# Minibinder replacements against Brevibacillus YbgC

Target, the acyl-CoA thioester hydrolase YbgC from Brevibacillus: MNPAFYHTYQLRVRYSETDQMQIVYHANYLTWFELGRTEYIREVAGISYKGVEEKGVLLPVTNATLSFHSPARYDDEIEIRTFIEHITPIRMNFGYEIYRVNDNKLLVSGKTEHVFTNPQIKPIRLPKVIPELYSCLQAEHEKYLG

Starting minibinder, 70 residues: DEVEFERDGYFVVGRTSNEDYIALFYRVGDLYNVAILIRESENKATLKPKPFVKTEEDAEKEAREVLRAQ

Computed backbone of the complex, before any changes:
């Protein structure tokens, strides 16, 4: 496995994230995807998502898909693996794989699609607003391709 | 109409016992996006965004209407 291919974030499933049968709610995986991409940007570019917003750029989700392979359950320790599938000056797509740490079993995979916007939700070109962020993300995406 | 909305991290979600359709909303800058998570098959779901609204109150109202329409 190539460590530069993806970035990781680990957590333990809390009771509040599960239904009465201790199975993680499907919508909760979207929250874990958000954690994954937020930490991805922090690690790759040294800026928080809040910092990106303070520089005038938002990253609204325009589409997302989830594939459920096996359920996550209360008290599982999971690893969120996040990577950039595609990036252009105006759009970015993240991919995600969620594994149970104990047995390294793939539980859920998915993707989110984003557009770079200003605070009024109008599309912008990221290299023109935060060029150093775009350069970092583009360079990390090239590692995914190799 | 009996759906309760609860915060689940970044998202505020309306859950029923049937998870085929889950309405949710979340803040994007000073606006709110509303979306519906649709179970496409036994092992796949897709999120469909709706137009942005200005307030959290409007977002919850829109999310409830989107869920009811299913």
């Amino acid at each position: 496995m190539n460590p530069a291919f993806y970035h990781t974030y680990q957590l333990r499933v809390r009771y509040s994230e599960t239904d009465q049968m201790q199975i993680v709610y499907h919508a909760n995986y979207l929250t874990w995807f958000e954690l994954g991409r937020t930490e991805y940007i922090r690690e790759v570019a040294g800026i928080s998502y809040k910092g990106v917003e303070e520089k005038g750029v938002l990253l609204p989700v325009t589409n997302a898909t989830l594939s459920f392979h096996s359920p996550a359950r209360y008290d599982d320790e999971i690893e969120i693996r996040t990577f950039i599938e595609h990036i252009t000056p105006i759009r970015m797509n993240f991919g995600y794989e969620i594994y149970r740490v104990n047995d390294n079993k793939l539980l859920v995979s998915g993707k989110t699609e984003h557009v770079f916007t200003n605070p009024q939700i109008k599309p912008i070109r990221l290299p023109k607003v935060i060029p150093e962020l775009y350069s970092c993300l583009q360079a990390e995406h090239e590692k995914y391709l190799g | 109409d009996e759906v309760e909305f609860e915060r689940d991290g970044y998202f505020v979600v309306g859950r029923t016992s049937n998870e085929d359709y889950i309405a949710l909303f979340y803040r994007v800058g000073d606006l709110y996006n509303v979306a519906i998570l649709i179970r496409e098959s036994e092992n796949k779901a897709t999120l469909k965004p709706k137009p942005f609204v200005k307030t959290e109150e409007d977002a919850e109202k829109e999310a409830r209407e989107v869920l009811r329409a299913q």

The site on the target includes a helical face (H26, A27, N28, L30, T31 and E34), a strand running from T62 to F68, and a patch around L58, P60, V61 and I121. The binder meets it with a five-stranded sheet, whose fifth strand pairs with the target's strand.

All structures and binding effects here come from computation, not measurement. Every replacement is in the binder, and each variant is built on and compared with the current lead, initially the starting design.

## L47→S

Logged L47→S. Predicted affinity for the target: much worse. Binder L47, on strand 5, rests against target L30 and A64 and pairs its backbone with A64. With serine there, the complex cannot be placed reliably. Serine can form the same backbone hydrogen bonds, so the likely problem is the loss of leucine's nonpolar bulk.

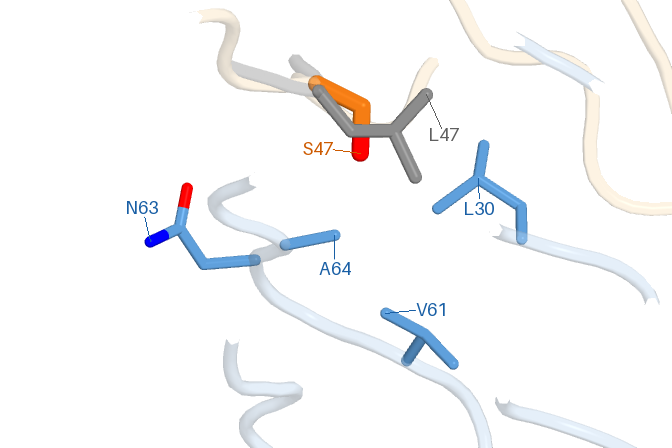
L47→S near target L30, V61, N63 and A64, with the old side chain in gray, the new one in orange and target residues in blue. The close-ups each come from a single predicted structure, whose polar contacts are dashed; only those that persist from model to model count as bonds in the text.

## I22→S + G29→S

All told, the I22→S + G29→S variant is predicted to bind about as well as the current lead. On binder strand 3, position 22 gives up its contact with target A27. Loop position 29, which as glycine only brushes target E53 and L58, now leans on L58. Binder D8 also loses target N28 and T31, and binder V28 loses target P60. The replacements may each be harmless or may offset one another. Neither is kept.

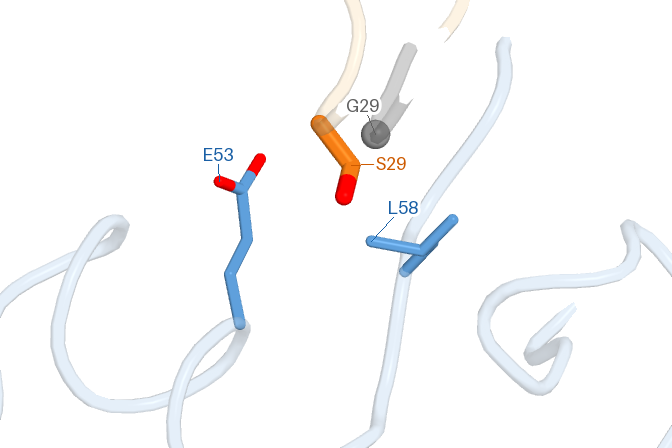
G29→S beside target E53 and L58.

## R39→S + A45→I

Predicted affinity after R39→S + A45→I: sharply reduced. Binder R39, on strand 4, hydrogen-bonds to target H26, while A45, on strand 5, pairs with the backbone of target L66 and touches F68. The variant yields no trustworthy binding arrangement. Serine may be too short to reach the histidine and isoleucine may crowd the paired strands, but this variant cannot separate the two effects.

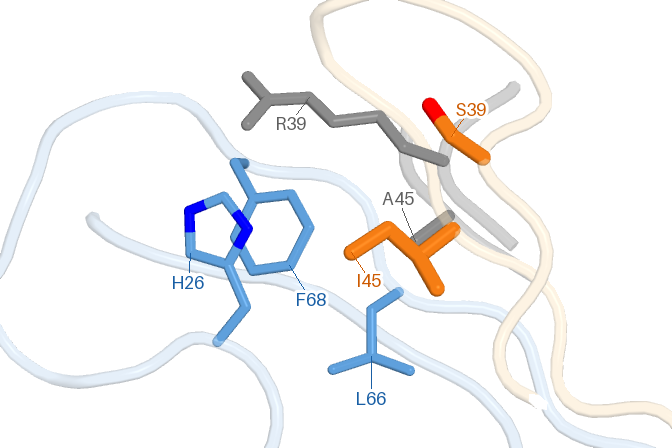
R39→S + A45→I with target H26, L66 and F68.

## N33→Q

The computed outcome for N33→Q, set against the current lead, is a gain. On binder strand 4, asparagine grazes target V61, and the longer glutamine grazes P60 as well. Elsewhere, binder Y10 settles onto target L30 and T31, binder F11 leaves L30, and binder D8 leaves target N28 and T31. The extra reach may suit the amide, though such light contacts do not fully explain the gain. This variant becomes the current lead.

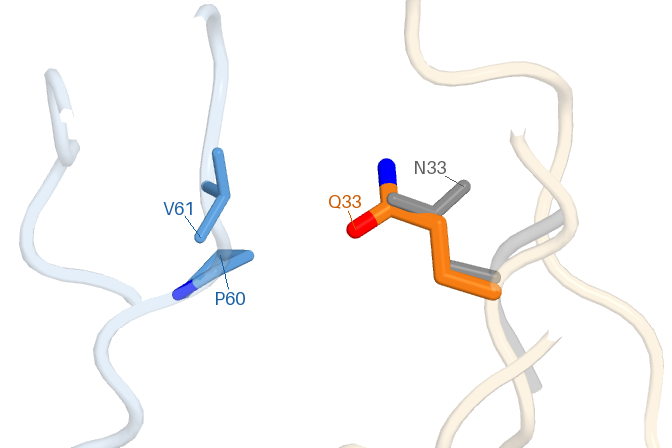
N33→Q next to target P60 and V61.

## D8→K + T46→F

The binder is altered by D8→K + T46→F. Its modelled grip on the target stays much as it was. On binder strand 1, lysine skims target T31 and E34, where aspartate skims only E34, and the charge reversal brings no salt bridge. On strand 5, phenylalanine lies against target T65, replacing threonine's faint contacts with N63, A64 and T65. The pair is not carried forward.

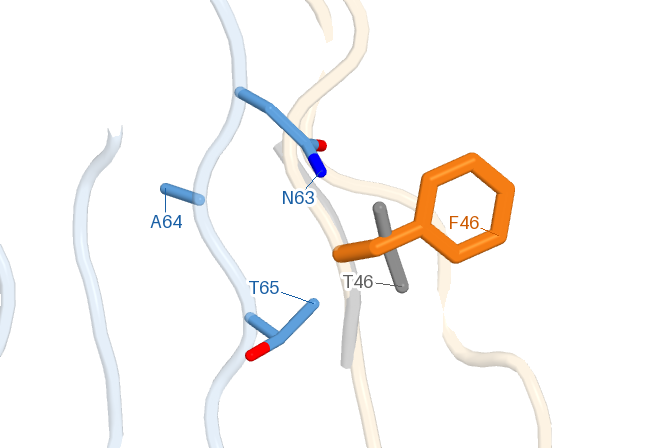
T46→F alongside target N63, A64 and T65.

## L37→A

Logged L37→A. Predicted affinity for the target: greatly weakened. In the current lead, L37 on binder strand 4 sits against target H26 and A27, and alanine keeps no lasting contact. Binder I22 picks up target A27 and binder Q33 hydrogen-bonds to the backbone of target V61, but these do not compensate. Leucine probably fills a space against the helix that a methyl group leaves open.

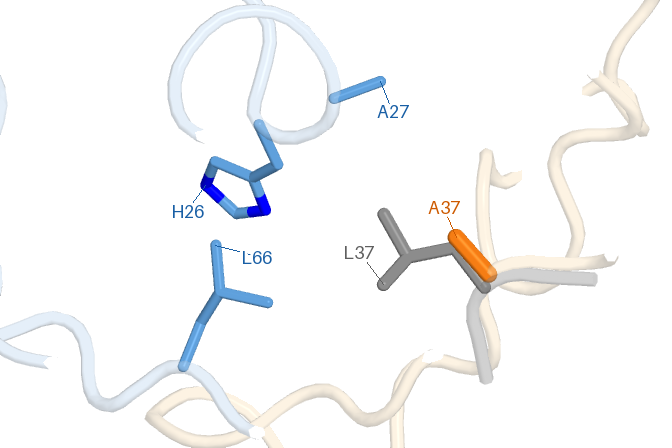
L37→A facing target H26, A27 and L66.

## Y26→F

All told, the Y26→F variant is expected to bind no differently. Without its hydroxyl, this ring on binder strand 3 moves from a glancing touch on target V61 to firmer nonpolar contact. Binder F5 also reaches target T31, binder R27 forms a salt bridge with target E53, and binder Q33 bonds to the V61 backbone. The added contacts bring no clear benefit, and tyrosine stays.

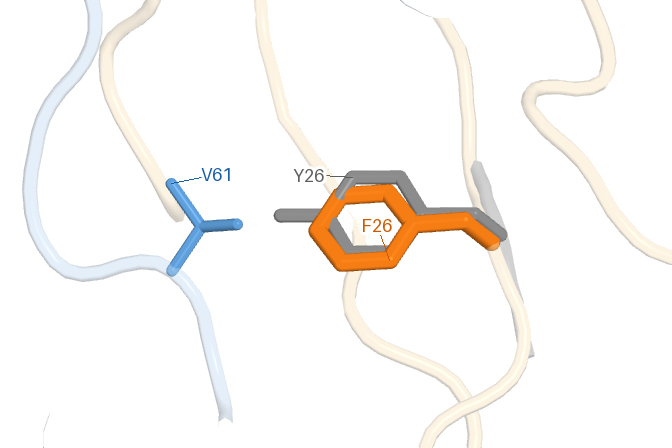
Y26→F beside target V61.

## N43→Y + A45→T

Predicted affinity after N43→Y + A45→T: reduced. Binder loop position 43 keeps its backbone hydrogen bond with target F68. On strand 5, threonine preserves alanine's pairing with target L66 and contact with F68, and also presses against L66. Meanwhile, binder L47 loses target L30. The branched threonine may nudge the strand out of its seat, although the tyrosine could share the blame.

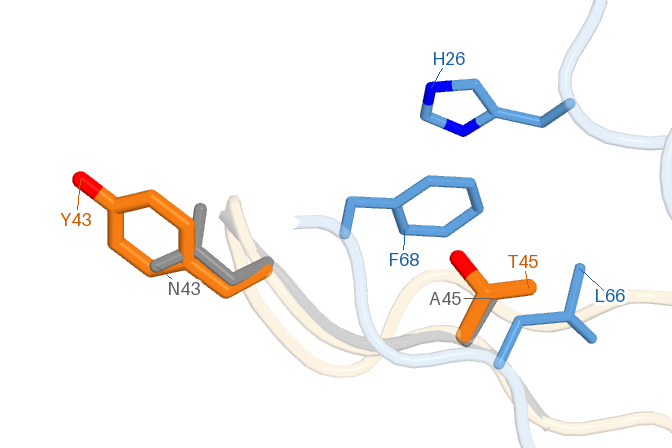
N43→Y + A45→T with target H26, L66 and F68.

## D8→N

The computed outcome for D8→N, relative to the current lead, is a wash. Aspartate on binder strand 1 lies at the fringe of target E34, whereas the neutral asparagine rests on target T31. Removing a negative charge near a glutamate might seem useful, but the result suggests that any repulsion here is minor. The replacement is not kept.

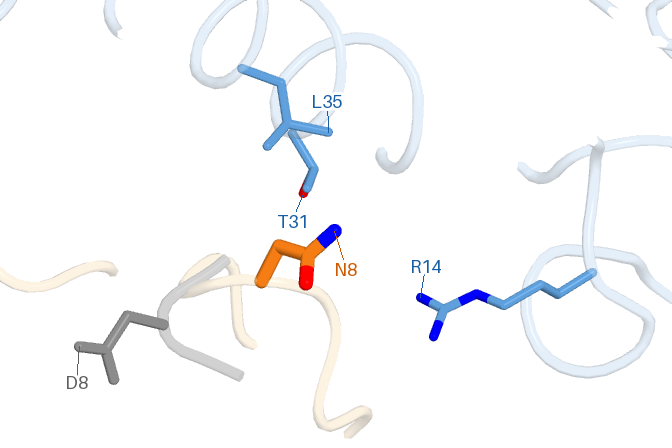
D8→N with target R14, T31 and L35, the old binder overlaid on the new pose.

## T46→M

The binder is altered by T46→M. Its predicted hold on the target is essentially the same. Methionine on binder strand 5 only brushes target A64 and T65, much as threonine brushes N63, A64 and T65. Side chains alternate faces along a strand, so position 46 probably points away from the nonpolar surface that binder A45 and L47 use. Threonine remains.

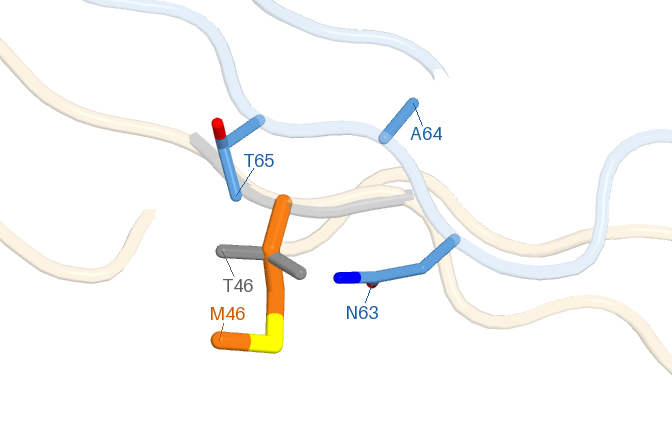
T46→M near target N63, A64 and T65.

## G29→V

Logged G29→V. Predicted affinity for the target: worsened. In this binder loop, glycine is only just within reach of target E53 and L58, while valine presses on the charged E53. Binder V28 loses target P60, binder F11 takes over target L30 and T31 from Y10, and binder Q33 bonds to the target V61 backbone. Since serine is tolerated here alongside I22→S, valine's branched, nonpolar bulk is a likelier problem than the loss of glycine itself.

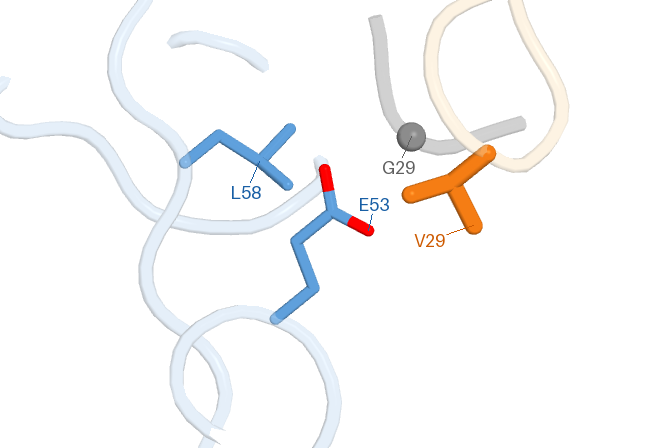
G29→V beside target E53 and L58.

## T46→H

All told, the T46→H variant is modelled to bind about as strongly as the current lead. Histidine on binder strand 5 lays its ring against target T65, in place of threonine's light touches on N63, A64 and T65. As with phenylalanine, covering T65 appears to add little, so the lead is unchanged.

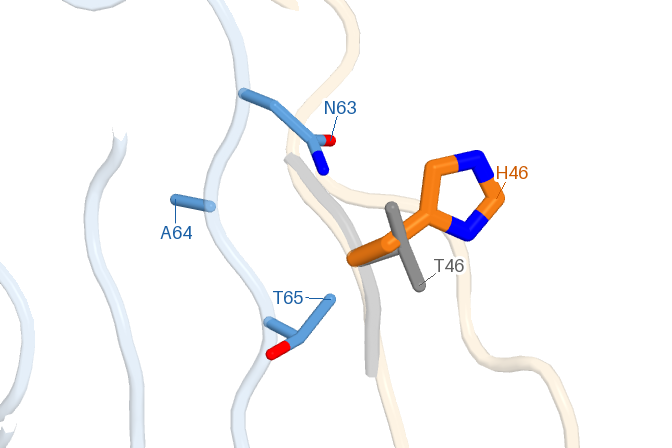
T46→H alongside target N63, A64 and T65.

## P51→L

Predicted affinity after P51→L: improved. Neither proline nor leucine at this position on binder strand 5 makes sustained contact with the target. Nearby, however, binder K48 gains a hydrogen bond to target N63 and binder P49 gains contact with target V61. The effect is probably indirect: proline restricts the backbone and lacks an amide hydrogen, so replacing it may let the strand sit better. This variant becomes the current lead.

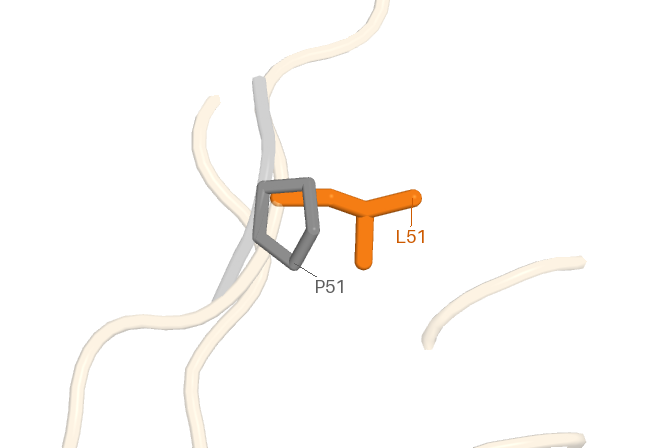
P51→L, with no target residue near enough to be drawn.

## A45→I

The computed outcome for A45→I, compared with the current lead, is a loss. Isoleucine on binder strand 5 retains alanine's backbone pairing with target L66 and contact with F68, and extends to target H26. Binder K44 also gains target T65. Together with the threonine variant, this suggests too little room for a branched side chain. It may also account for part of the larger drop with R39→S + A45→I, though that variant comes from an earlier lead.

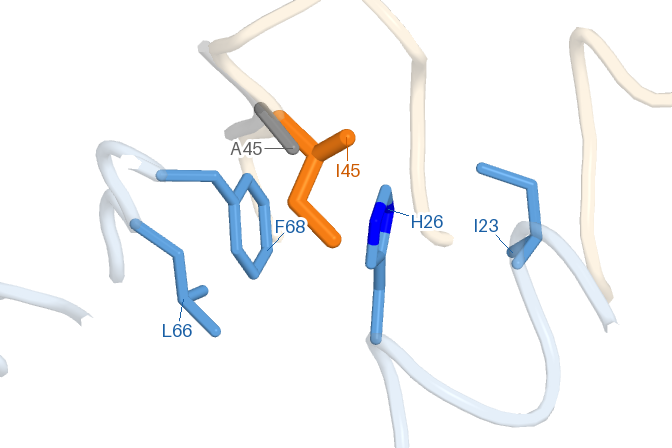
A45→I among target I23, H26, L66 and F68.

## D8→L + Y10→H

The binder is altered by D8→L + Y10→H. Its predicted grip on the target is thereby tightened. On binder strand 1, position 8 trades a marginal contact with target E34 for a nonpolar one with A27. In the following loop, position 10 withdraws from target L30 and T31 and merely grazes E34, while binder F11 takes up both vacated contacts. Binder R15 gains target Y25, and the contacts of binder K48 with target N63 and binder P49 with target V61 disappear.

Leucine may suit the helix better than the polar residues tried at position 8, and the smaller histidine may make room for F11. Neither is tested alone, so the credit is shared, and both enter the current lead.

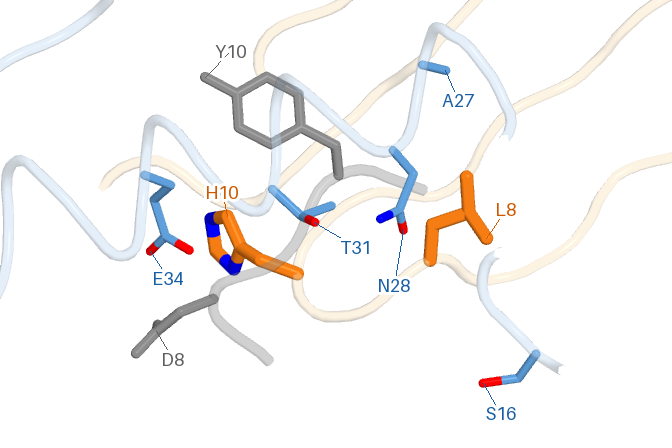
D8→L + Y10→H with target S16, A27, N28, T31 and E34, the old binder overlaid on the new pose.

## L37→W

Logged L37→W. Predicted affinity for the target: lower. Leucine on binder strand 4 now touches target A27, whereas tryptophan spreads across H26, A27, L30, L66 and F68. Binder K48 also regains its hydrogen bond to target N63. The large ring may be wedging the surfaces apart despite its wider contact. With alanine also disfavored, this space seems to suit a mid-sized side chain.

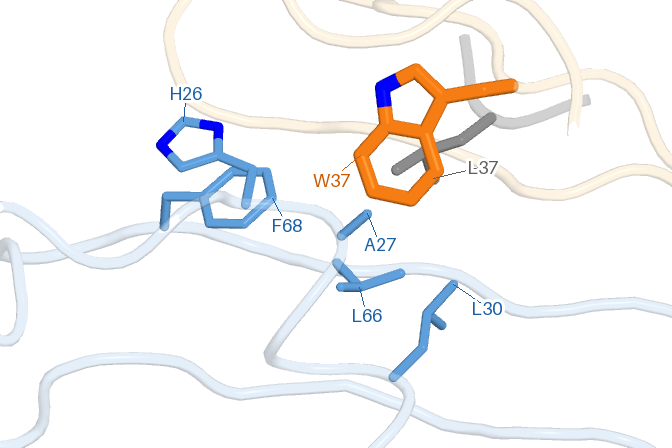
L37→W among target H26, A27, L30, L66 and F68.

## F11→Y

All told, the F11→Y variant is predicted to bind much like the current lead. Either ring on binder strand 2 covers target L30 and T31, and with tyrosine, binder R39 recovers its hydrogen bond to target H26. The shared aromatic ring seems to provide the contact, with the hydroxyl simply tolerated. Phenylalanine stays.

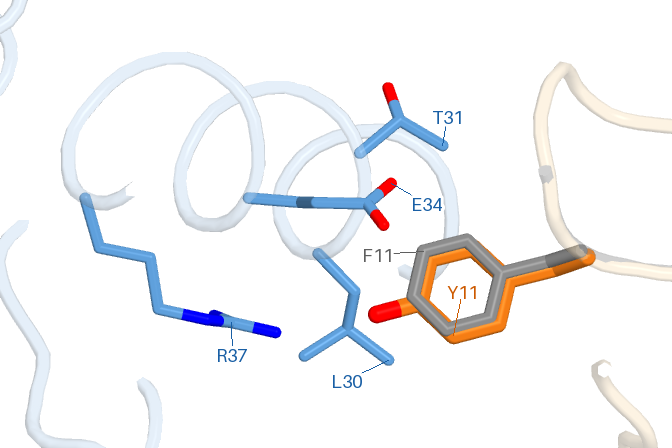
F11→Y near target L30, T31, E34 and R37.

## N43→Q + K44→R

Predicted affinity after N43→Q + K44→R: about the same. Binder loop position 43 keeps its hydrogen bond with target F68, which runs through the backbone and so needs no particular side chain. On strand 5, arginine skims target L66 and F68 as lysine does, and just reaches T65. Both replacements preserve the original chemistry, and neither is adopted.

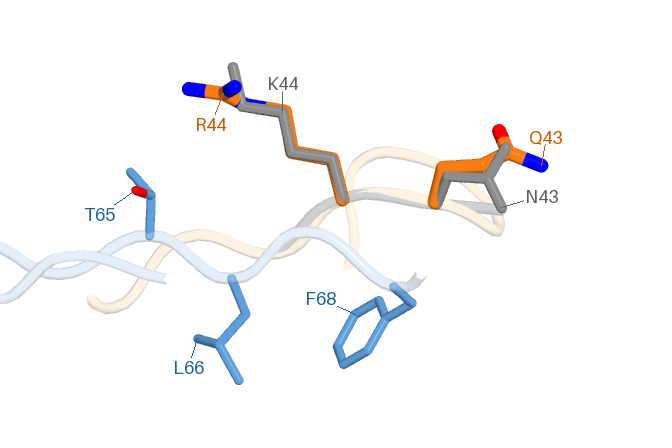
N43→Q + K44→R beside target T65, L66 and F68.

## The final design

The best design carries D8→L + Y10→H + N33→Q + P51→L. It is predicted to bind far more strongly than the starting design, and its interface is modelled with confidence.

Final sequence: DEVEFERLGHFVVGRTSNEDYIALFYRVGDLYQVAILIRESENKATLKPKLFVKTEEDAEKEAREVLRAQ

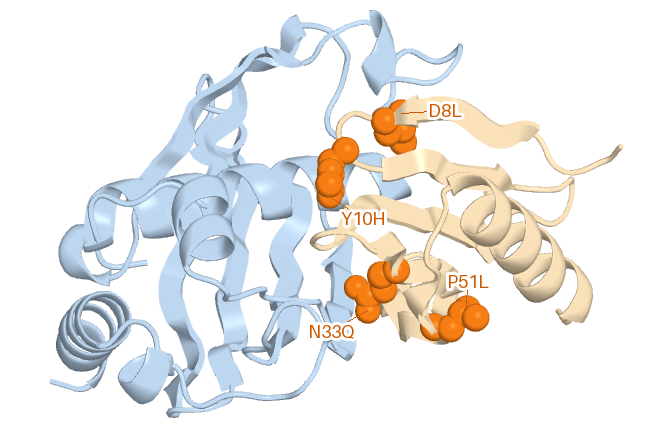
The whole final complex, with the target in pale blue, the binder in pale orange and side chains that differ from the start as orange spheres.

## What this target wants from a binder

The predictions favor a strand paired with the target's own, with binder positions 43, 45 and 47 bonded to the backbones of target F68, L66 and A64. Position 45 does best as a small alanine, and position 47 needs nonpolar bulk such as leucine against target L30 and A64. Further along, leucine is preferred to proline at binder position 51, apparently through an indirect effect.

Against the helix, they favor leucine at binder position 37, facing target A27, and an aromatic ring at 11, over target L30 and T31. Leucine at 8 and histidine at 10 help as a pair. Glutamine is preferred to asparagine at 33, where in the final model it hydrogen-bonds to the target V61 backbone.

The remaining interface is less well explored. Binder R15 meets target Y25, binder I22 meets target A27 and binder P49 meets target T62, while binder V28, L31 and F52 cover the nonpolar patch of target L58, P60 and I121.

The predictions argue against serine at binder position 47, alanine or tryptophan at 37, branched side chains at 45 and valine at 29. Position 46 accepts varied side chains with little effect. Extra contacts alone are a poor guide to predicted binding here, and matching each side chain to the available space appears to matter more.